Scientist: What surface does this nanobody cover on its target, the cyanophage baseplate Pam3 plug gp18 domain-containing protein from Secundilactobacillus?

The target sequence: MAQYDTIPCDPNQLPYEYTIIFDGKAYTLGFQYNEFSDQITVSISDDDGLIAREPLVLKQPIFQAVHYKDRLPLIELMPIDESGNEIEVNIDNLNLTVEIADTSTDLTDVGDDDG

The starting nanobody: QVQLVESGGGLVQPGGSLRLSCAASGSIFGPFSMGWYRQAPGKQRELVAHISNRGRAQYADSVKGRFTISRDNAKNTVYLQMNSLKPEDTAVYYCNENNYGGRDIDLIREEYVRSWGQGTQVTVSS

Computed backbone of the complex, before any changes:
Amino acid sequence: MAQYDTIPCDPNQLPYEYTIIFDGKAYTLGFQYNEFSDQITVSISDDDGLIAREPLVLKQPIFQAVHYKDRLPLIELMPIDESGNEIEVNIDNLNLTVEIADTSTDLTDVGDDDG
Amino acid sequence: QVQLVESGGGLVQPGGSLRLSCAASGSIFGPFSMGWYRQAPGKQRELVAHISNRGRAQYADSVKGRFTISRDNAKNTVYLQMNSLKPEDTAVYYCNENNYGGRDIDLIREEYVRSWGQGTQVTVSS
């Protein structure tokens, strides 16, 4: 059972982007494949433009850079594999066994609604 | 574009129950949160419940403990189970799809709604 909300990324549609609301503010998430590094990258933008772009690395939080602190949403996004069998994020496993989790959301609290 | 079709409204006595359904179809792209609003005659439309793409539910204080929102992603359908209904729950109930990604119901705004259903009437009367 998934414990967190997730950020969808369909690797068959790369590159693409969509708007999402965090903390009452709109952001644009963009997803691209970098053929040179063989990595999927994610970008986050606000009305003032690009804030950050980072590769999706298994169990490595993204968008945590302190010098962008005032522009970034107060969330923790991280690629995770709950199967324990994956060693990386790639076009074959993303949105299947590997998902981008919002680890600031904990679905085990749904019944109490402590949010 | 997502199309939303509500069903399950009707007339019920106080203390009764109803289950609303909202079936979604069309092109789904990006996060896909769902929710229910309601509007009584002469009143502003108000948020009732919200559910994230993975099932995190949030409720307005006036319905907490009586209403339950759930979703079946295999069927692209969202449900609102309404128990212990009161005359004050009488309203048109609107299903919506939105791009809210947070966890604080007080930060959800009607302007985040991308698609609305046509609404289904719920009447609670003796």

Colleague: It covers a patch of strands and loops, where target Ile20, Ile21 and Phe22 offer hydrophobic surface among acidic residues such as Asp5, Asp23, Glu99 and Asp102. All three binder CDR loops take part. Numbering runs sequentially along each chain, with no antibody scheme. Every structure and binding outcome here is computed, and none is measured.

Scientist: The first mutant has Gly101Trp, in CDR3. Would the complex be more or less stable?

Colleague: More stable, the prediction says. Binder Gly101 offers only backbone hydrogen bonding to target Ile21. Tryptophan keeps that, lies against target Asp5, Thr6, Ile7, Ile20, Phe22 and Asp102, and hydrogen-bonds to Asp102. It seems to fill a partly hydrophobic space that glycine leaves empty. This mutant becomes the incumbent, the best design so far and the basis for further edits.

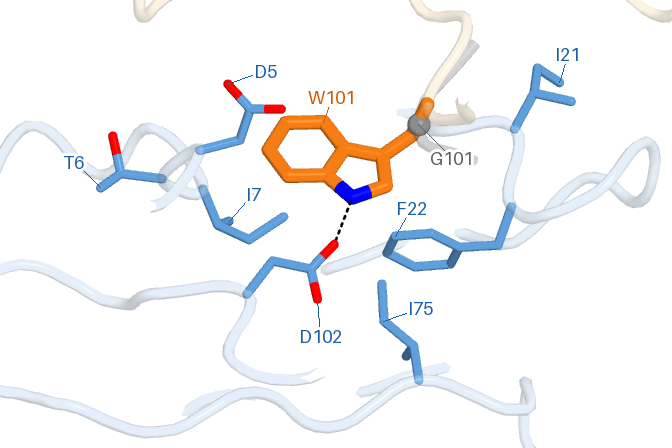
Gly101Trp, with the old residue in gray, the new side chain in orange and target residues, including Ile7, Ile21, Phe22 and Asp102, in blue. The close-ups each come from a single predicted structure, whose polar contacts are dashed; the description keeps to bonds found in a majority of the models.

Scientist: True or false: Ser52His and Asn53Ala in CDR2, together with Arg103Lys in CDR3, make it a weaker binder.

Colleague: False; its predicted binding barely shifts. Binder His52 touches target Asp5 without serine's hydrogen bond, and Ala53 loses asparagine's bond to the backbone of target Thr6. Binder Lys103 keeps arginine's contacts with target Ser104 and Thr105, drops the salt bridge to Asp109 and gains a backbone hydrogen bond to Asp23. Losses and gains may cancel, but the edits can't be judged separately. The incumbent stays.

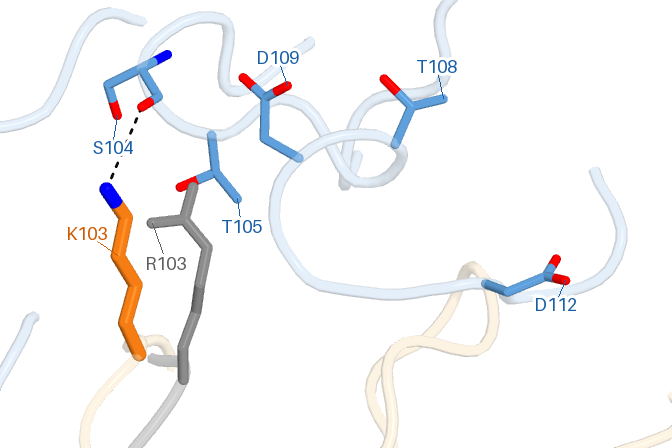
Arg103Lys, shown with target Ser104, Thr105 and Asp109.

Scientist: Does Tyr112Ile, in CDR3, weaken the interaction?

Colleague: Yes, the predicted interaction is far weaker. Binder Tyr112 rests against target Ile21, and with isoleucine the nanobody has no reliably modelled placement. A shorter, branched side chain may be a poor substitute for the flat ring, though there are no trustworthy new contacts to examine. Tyrosine stays.

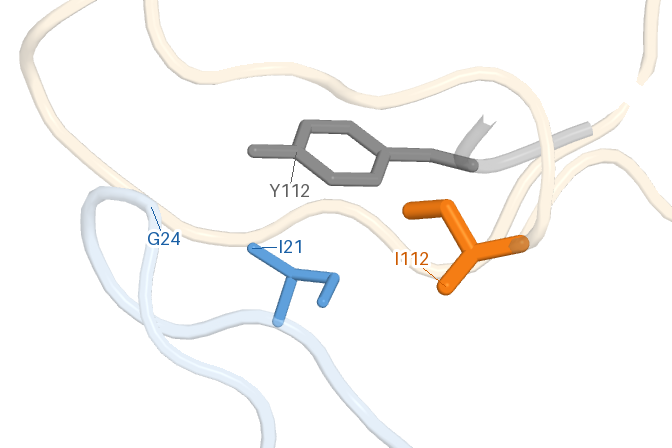
Tyr112Ile, shown with target Ile21 and Gly24.

Scientist: If Leu107Lys went into CDR3, would the complex be more or less stable?

Colleague: About equally stable in the model. Binder Leu107 only grazes target Asp23, whereas lysine lies against it and forms a salt bridge. Elsewhere, binder Asn99 gains contact with target Ile21, and binder Phe29 loses target Asp10. The charge pair may earn little because water competes for both partners. The edit isn't kept.

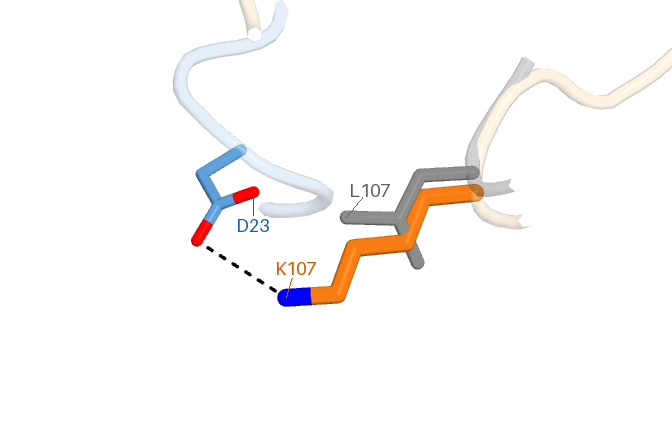
Leu107Lys, shown with target Asp23.

Scientist: True or false: Tyr112Pro makes it a weaker binder.

Colleague: True, it is predicted to become far weaker. As with isoleucine, the model cannot settle on how the two proteins meet. Proline removes the ring that contacts target Ile21 and also constrains the binder's backbone, and either could contribute. The incumbent stays.

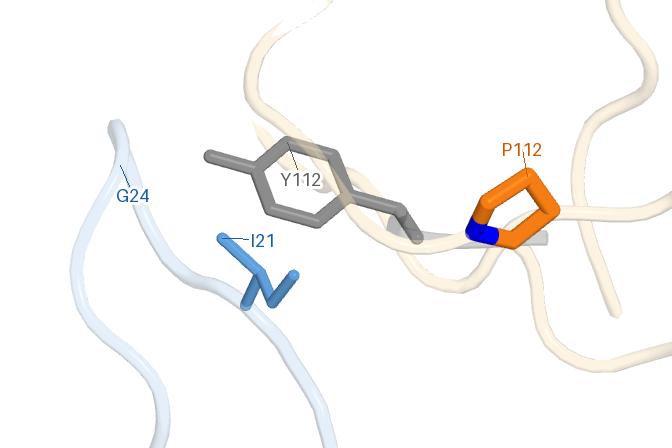
Tyr112Pro, shown with target Ile21 and Gly24.

Scientist: Does Tyr112Trp weaken the interaction?

Colleague: Yes, it weakens the predicted interaction, though less than isoleucine or proline does. Tryptophan keeps tyrosine's contact with target Ile21 and also reaches Gly24, so the contacts don't explain the loss. My inference is that an aromatic ring helps here and that tyrosine's size or hydroxyl suits the spot better. Tyrosine remains.

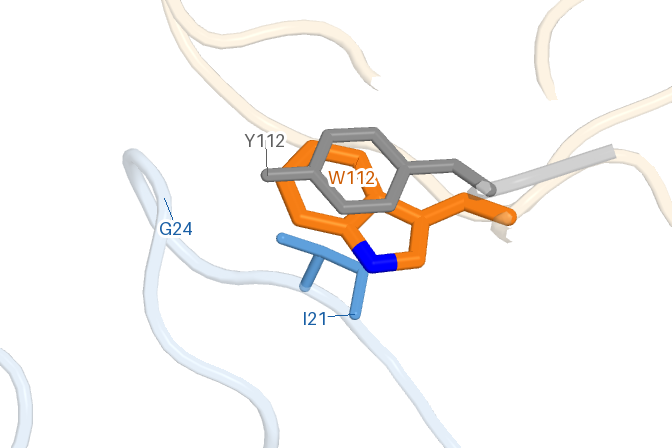
Tyr112Trp, shown with target Ile21 and Gly24.

Scientist: With Phe29Leu in CDR1, Arg56Lys in CDR2 and Tyr112Val together, would the complex be more or less stable?

Colleague: Far less stable, as computed. In the incumbent, binder Phe29 lies against target Pro8, Cys9 and Asp10, binder Arg56 forms a salt bridge with target Asp5, and binder Tyr112 meets target Ile21. The mutant has no dependable docking arrangement. Losing the tyrosine would fit the earlier results, but no edit is isolated here. None is carried forward.

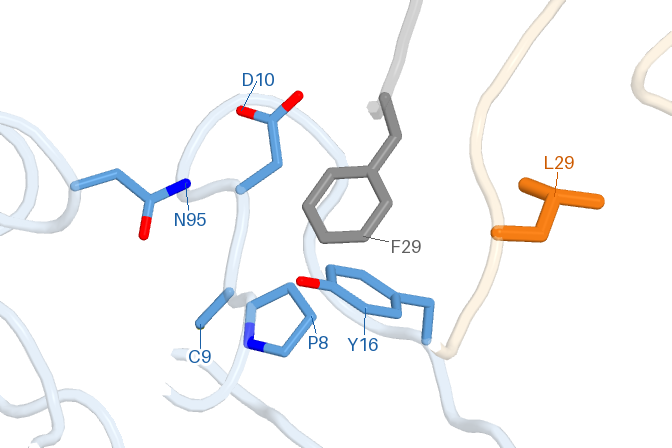
Phe29Leu, with the mutant laid onto the earlier design's pose, shown with target Pro8, Cys9 and Asp10.

Scientist: True or false: Leu107Val makes it a weaker binder.

Colleague: True, its predicted binding becomes weaker. Leucine just brushes target Asp23, and the shorter valine makes no consistent contact with the target. Reach may matter, since the longer lysine is tolerated, but so faint a contact hardly explains the decline. Leucine stays.

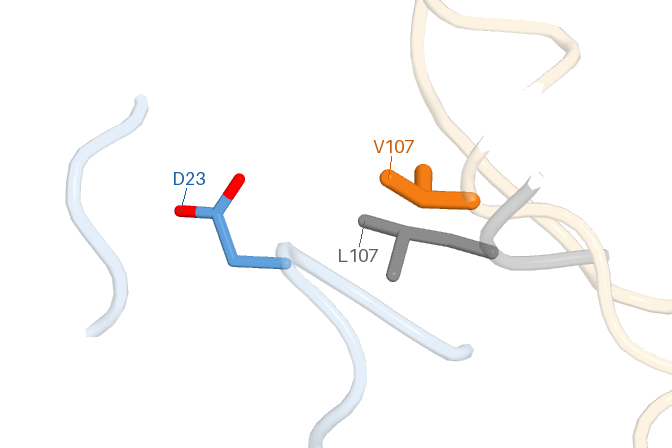
Leu107Val, shown with target Asp23.

Scientist: Does Asn53Arg weaken the interaction?

Colleague: No, the modelled interaction tightens. Binder Asn53 hydrogen-bonds to the backbone of target Thr6. Arginine also bonds to Thr6, while lying against target Pro8 and forming a salt bridge with target Glu99. Its length and positive tip plausibly let it combine packing with charge pairing. This mutant, carrying Trp101 and Arg53, is the new incumbent.

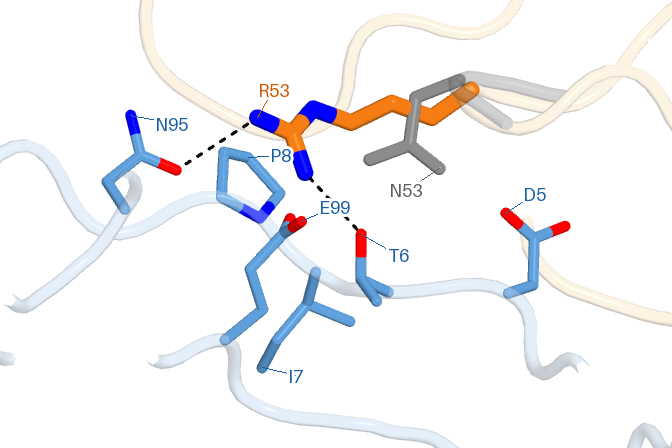
Asn53Arg, shown with target Thr6, Pro8 and Glu99.

Scientist: If Tyr112Trp went into this incumbent, would the complex be more or less stable?

Colleague: Less stable, by prediction. Once again tryptophan retains the contact with target Ile21 and adds Gly24, to no benefit. The preference for tyrosine holds with either asparagine or arginine at binder position 53, so tyrosine stays.

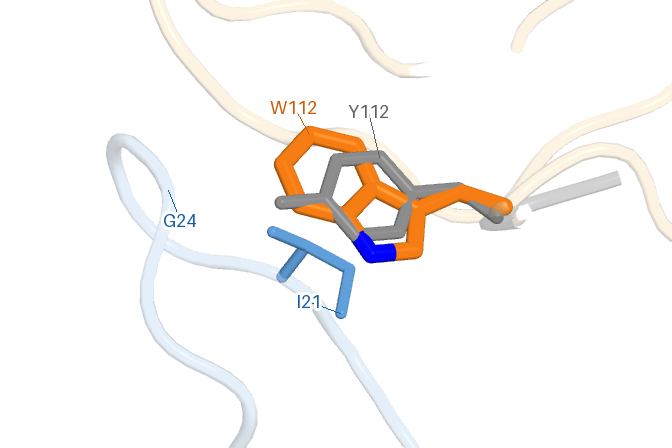
Tyr112Trp in the Arg53 design, shown with target Ile21 and Gly24.

Scientist: True or false: Trp101Lys makes it a weaker binder.

Colleague: True, it is expected to bind more weakly. Lysine keeps the backbone hydrogen bonds to target Ile21 and Asp23, touches Ile75 and forms salt bridges with Asp5 and Asp102. However, it loses tryptophan's contacts with target Thr6 and Ile20. Binder Pro31 also leaves target Tyr18 and Ile20, while binder Phe32 picks up Tyr18. Filling this space with a broad ring seems worth more than matching the charges around it. Tryptophan stays.

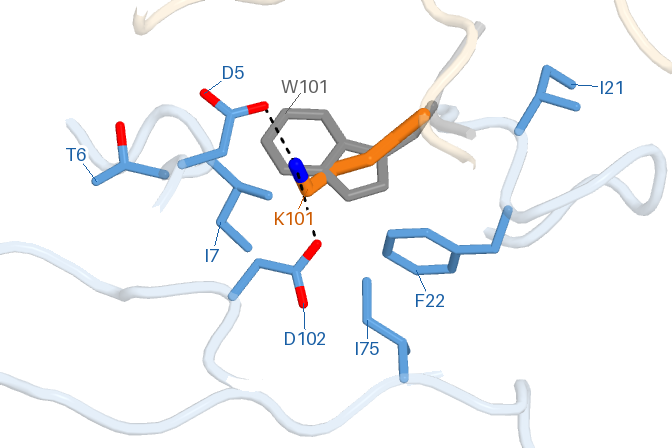
Trp101Lys, shown with target Asp5, Ile7, Phe22, Ile75 and Asp102.

Scientist: Does Gly102Ile, next along CDR3, weaken the interaction?

Colleague: Yes, and the predicted loss is large. Binder Gly102 only skims target Asp23. Isoleucine contacts target Ile21, but the whole nanobody shifts. Binder Asn99 loses its hydrogen bond to the backbone of target Thr19, and binder Pro31 loses target Tyr18 and Ile20. New contacts from binder Phe32 and Tyr100 evidently don't compensate. The loop may need glycine's small size or backbone freedom, and the edit is dropped.

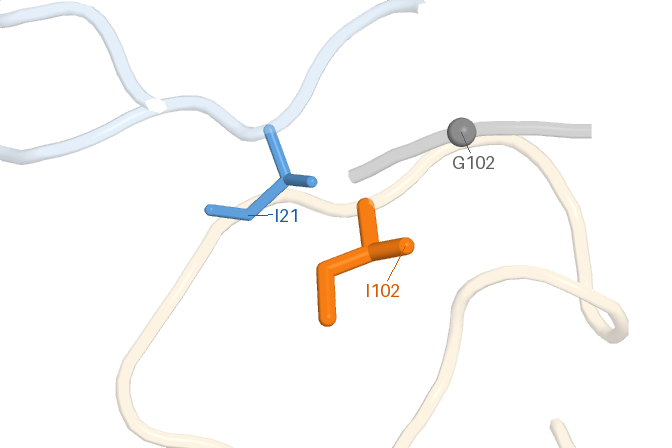
Gly102Ile, with the old binder laid onto the new pose, shown with target Ile21.

Scientist: If Arg103Tyr went in, would the complex be more or less stable?

Colleague: More stable, according to the model. In the incumbent, binder Arg103 simply rests against target Thr105. Tyrosine keeps that contact and adds a hydrogen bond to target Asp102, plus one from its backbone to target Asp23. A stiffer side chain with a polar tip may anchor this stretch better than a flexible charged one. Tyr103 joins Trp101 and Arg53 in the new incumbent.

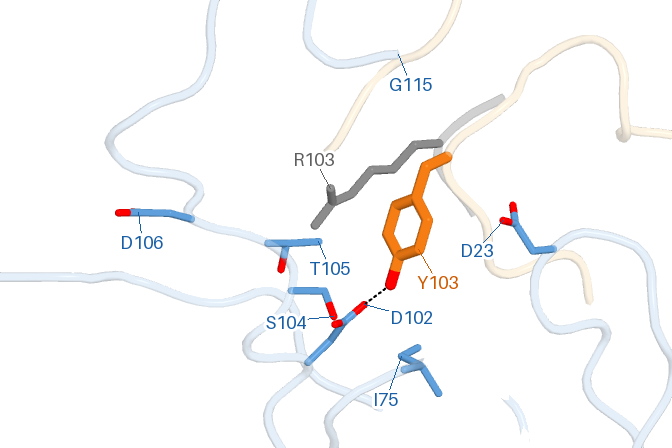
Arg103Tyr, shown with target Asp23, Asp102 and Thr105.

Scientist: True or false: Gly102Tyr makes it a weaker binder.

Colleague: True, it becomes far weaker in the prediction. Glycine's faint touch on target Asp23 goes, and tyrosine finds no lasting partner. Binder Asn99 loses its packing against target Ile21, binder Arg54 trades a salt bridge with target Glu82 for a hydrogen bond to Thr6, and binder Pro31 gains target Pro8. Both bulky replacements disturb contacts elsewhere, which suggests glycine matters for loop shape. It stays.

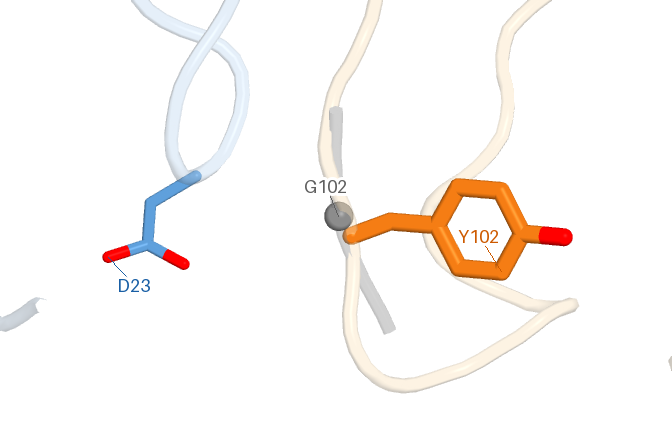
Gly102Tyr, shown with target Asp23.

Scientist: Do Phe29Ile, Arg53His and Leu107Val together weaken the interaction?

Colleague: No, the computed interaction tightens, and this mutant becomes the incumbent. Binder Ile29 contacts target Tyr18, where phenylalanine in the previous incumbent meets Gln13 and Tyr16. Binder His53 keeps arginine's contacts with target Thr6 and Pro8 but gives up Asn95 and the Glu99 salt bridge. Binder Val107 touches target Asp23, as leucine does. Elsewhere, binder Arg54 gains a hydrogen bond to target Thr6 and loses Glu82, and binder Tyr103 loses target Thr105. These contacts don't clearly explain the gain, and no single edit can take credit, least of all Leu107Val, which is unfavorable alone in an earlier incumbent.

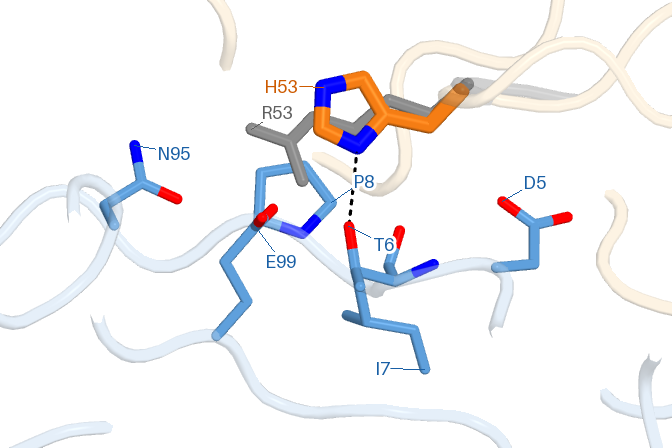
Arg53His, shown with target Thr6, Pro8, Asn95 and Glu99.

Scientist: Which design is best overall?

Colleague: That last mutant, which carries Phe29Ile, Asn53His, Gly101Trp, Arg103Tyr and Leu107Val relative to the start. Its predicted binding is far better than the starting nanobody's, and its interface is modelled with confidence.

Its sequence: QVQLVESGGGLVQPGGSLRLSCAASGSIIGPFSMGWYRQAPGKQRELVAHISHRGRAQYADSVKGRFTISRDNAKNTVYLQMNSLKPEDTAVYYCNENNYWGYDIDVIREEYVRSWGQGTQVTVSS

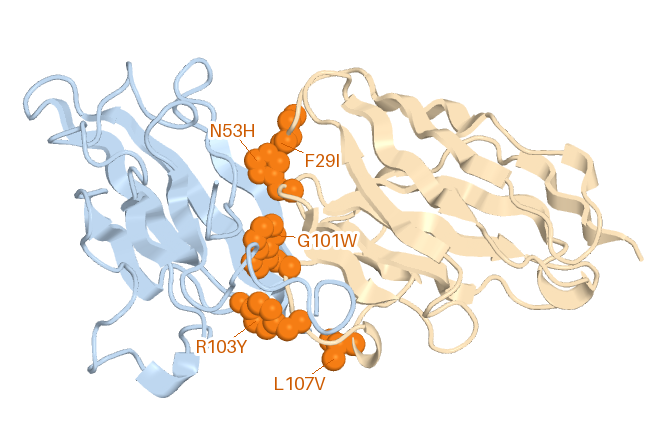
The whole final complex, with the target in pale blue, the binder in pale orange and side chains that differ from the start as orange spheres.

Scientist: So what does this target want from a binder?

Colleague: The predictions favor a CDR3 that pairs its backbone with the target strand at Ile21, through binder Asn99 and Trp101. Binder position 101 wants a large aromatic side chain against target Ile7, Ile20 and Phe22. Position 102 does best as glycine, 103 as a tyrosine that hydrogen-bonds to target Asp102, and 112 as a tyrosine against target Ile21.

In CDR2, they favor a residue at binder position 53 that hydrogen-bonds to target Thr6 and lies against Pro8, as arginine and histidine do. Binder Arg54 and Arg56 pair with target Glu99 and Asp5, and binder Ile29 and Pro31 cover target Tyr18, though none of these four is tested alone.

The predictions argue against adding bulk at binder position 102, replacing binder Tyr112, or trading the tryptophan at 101 for lysine. Despite the acidic surface, an extra salt bridge is no guarantee of better predicted binding.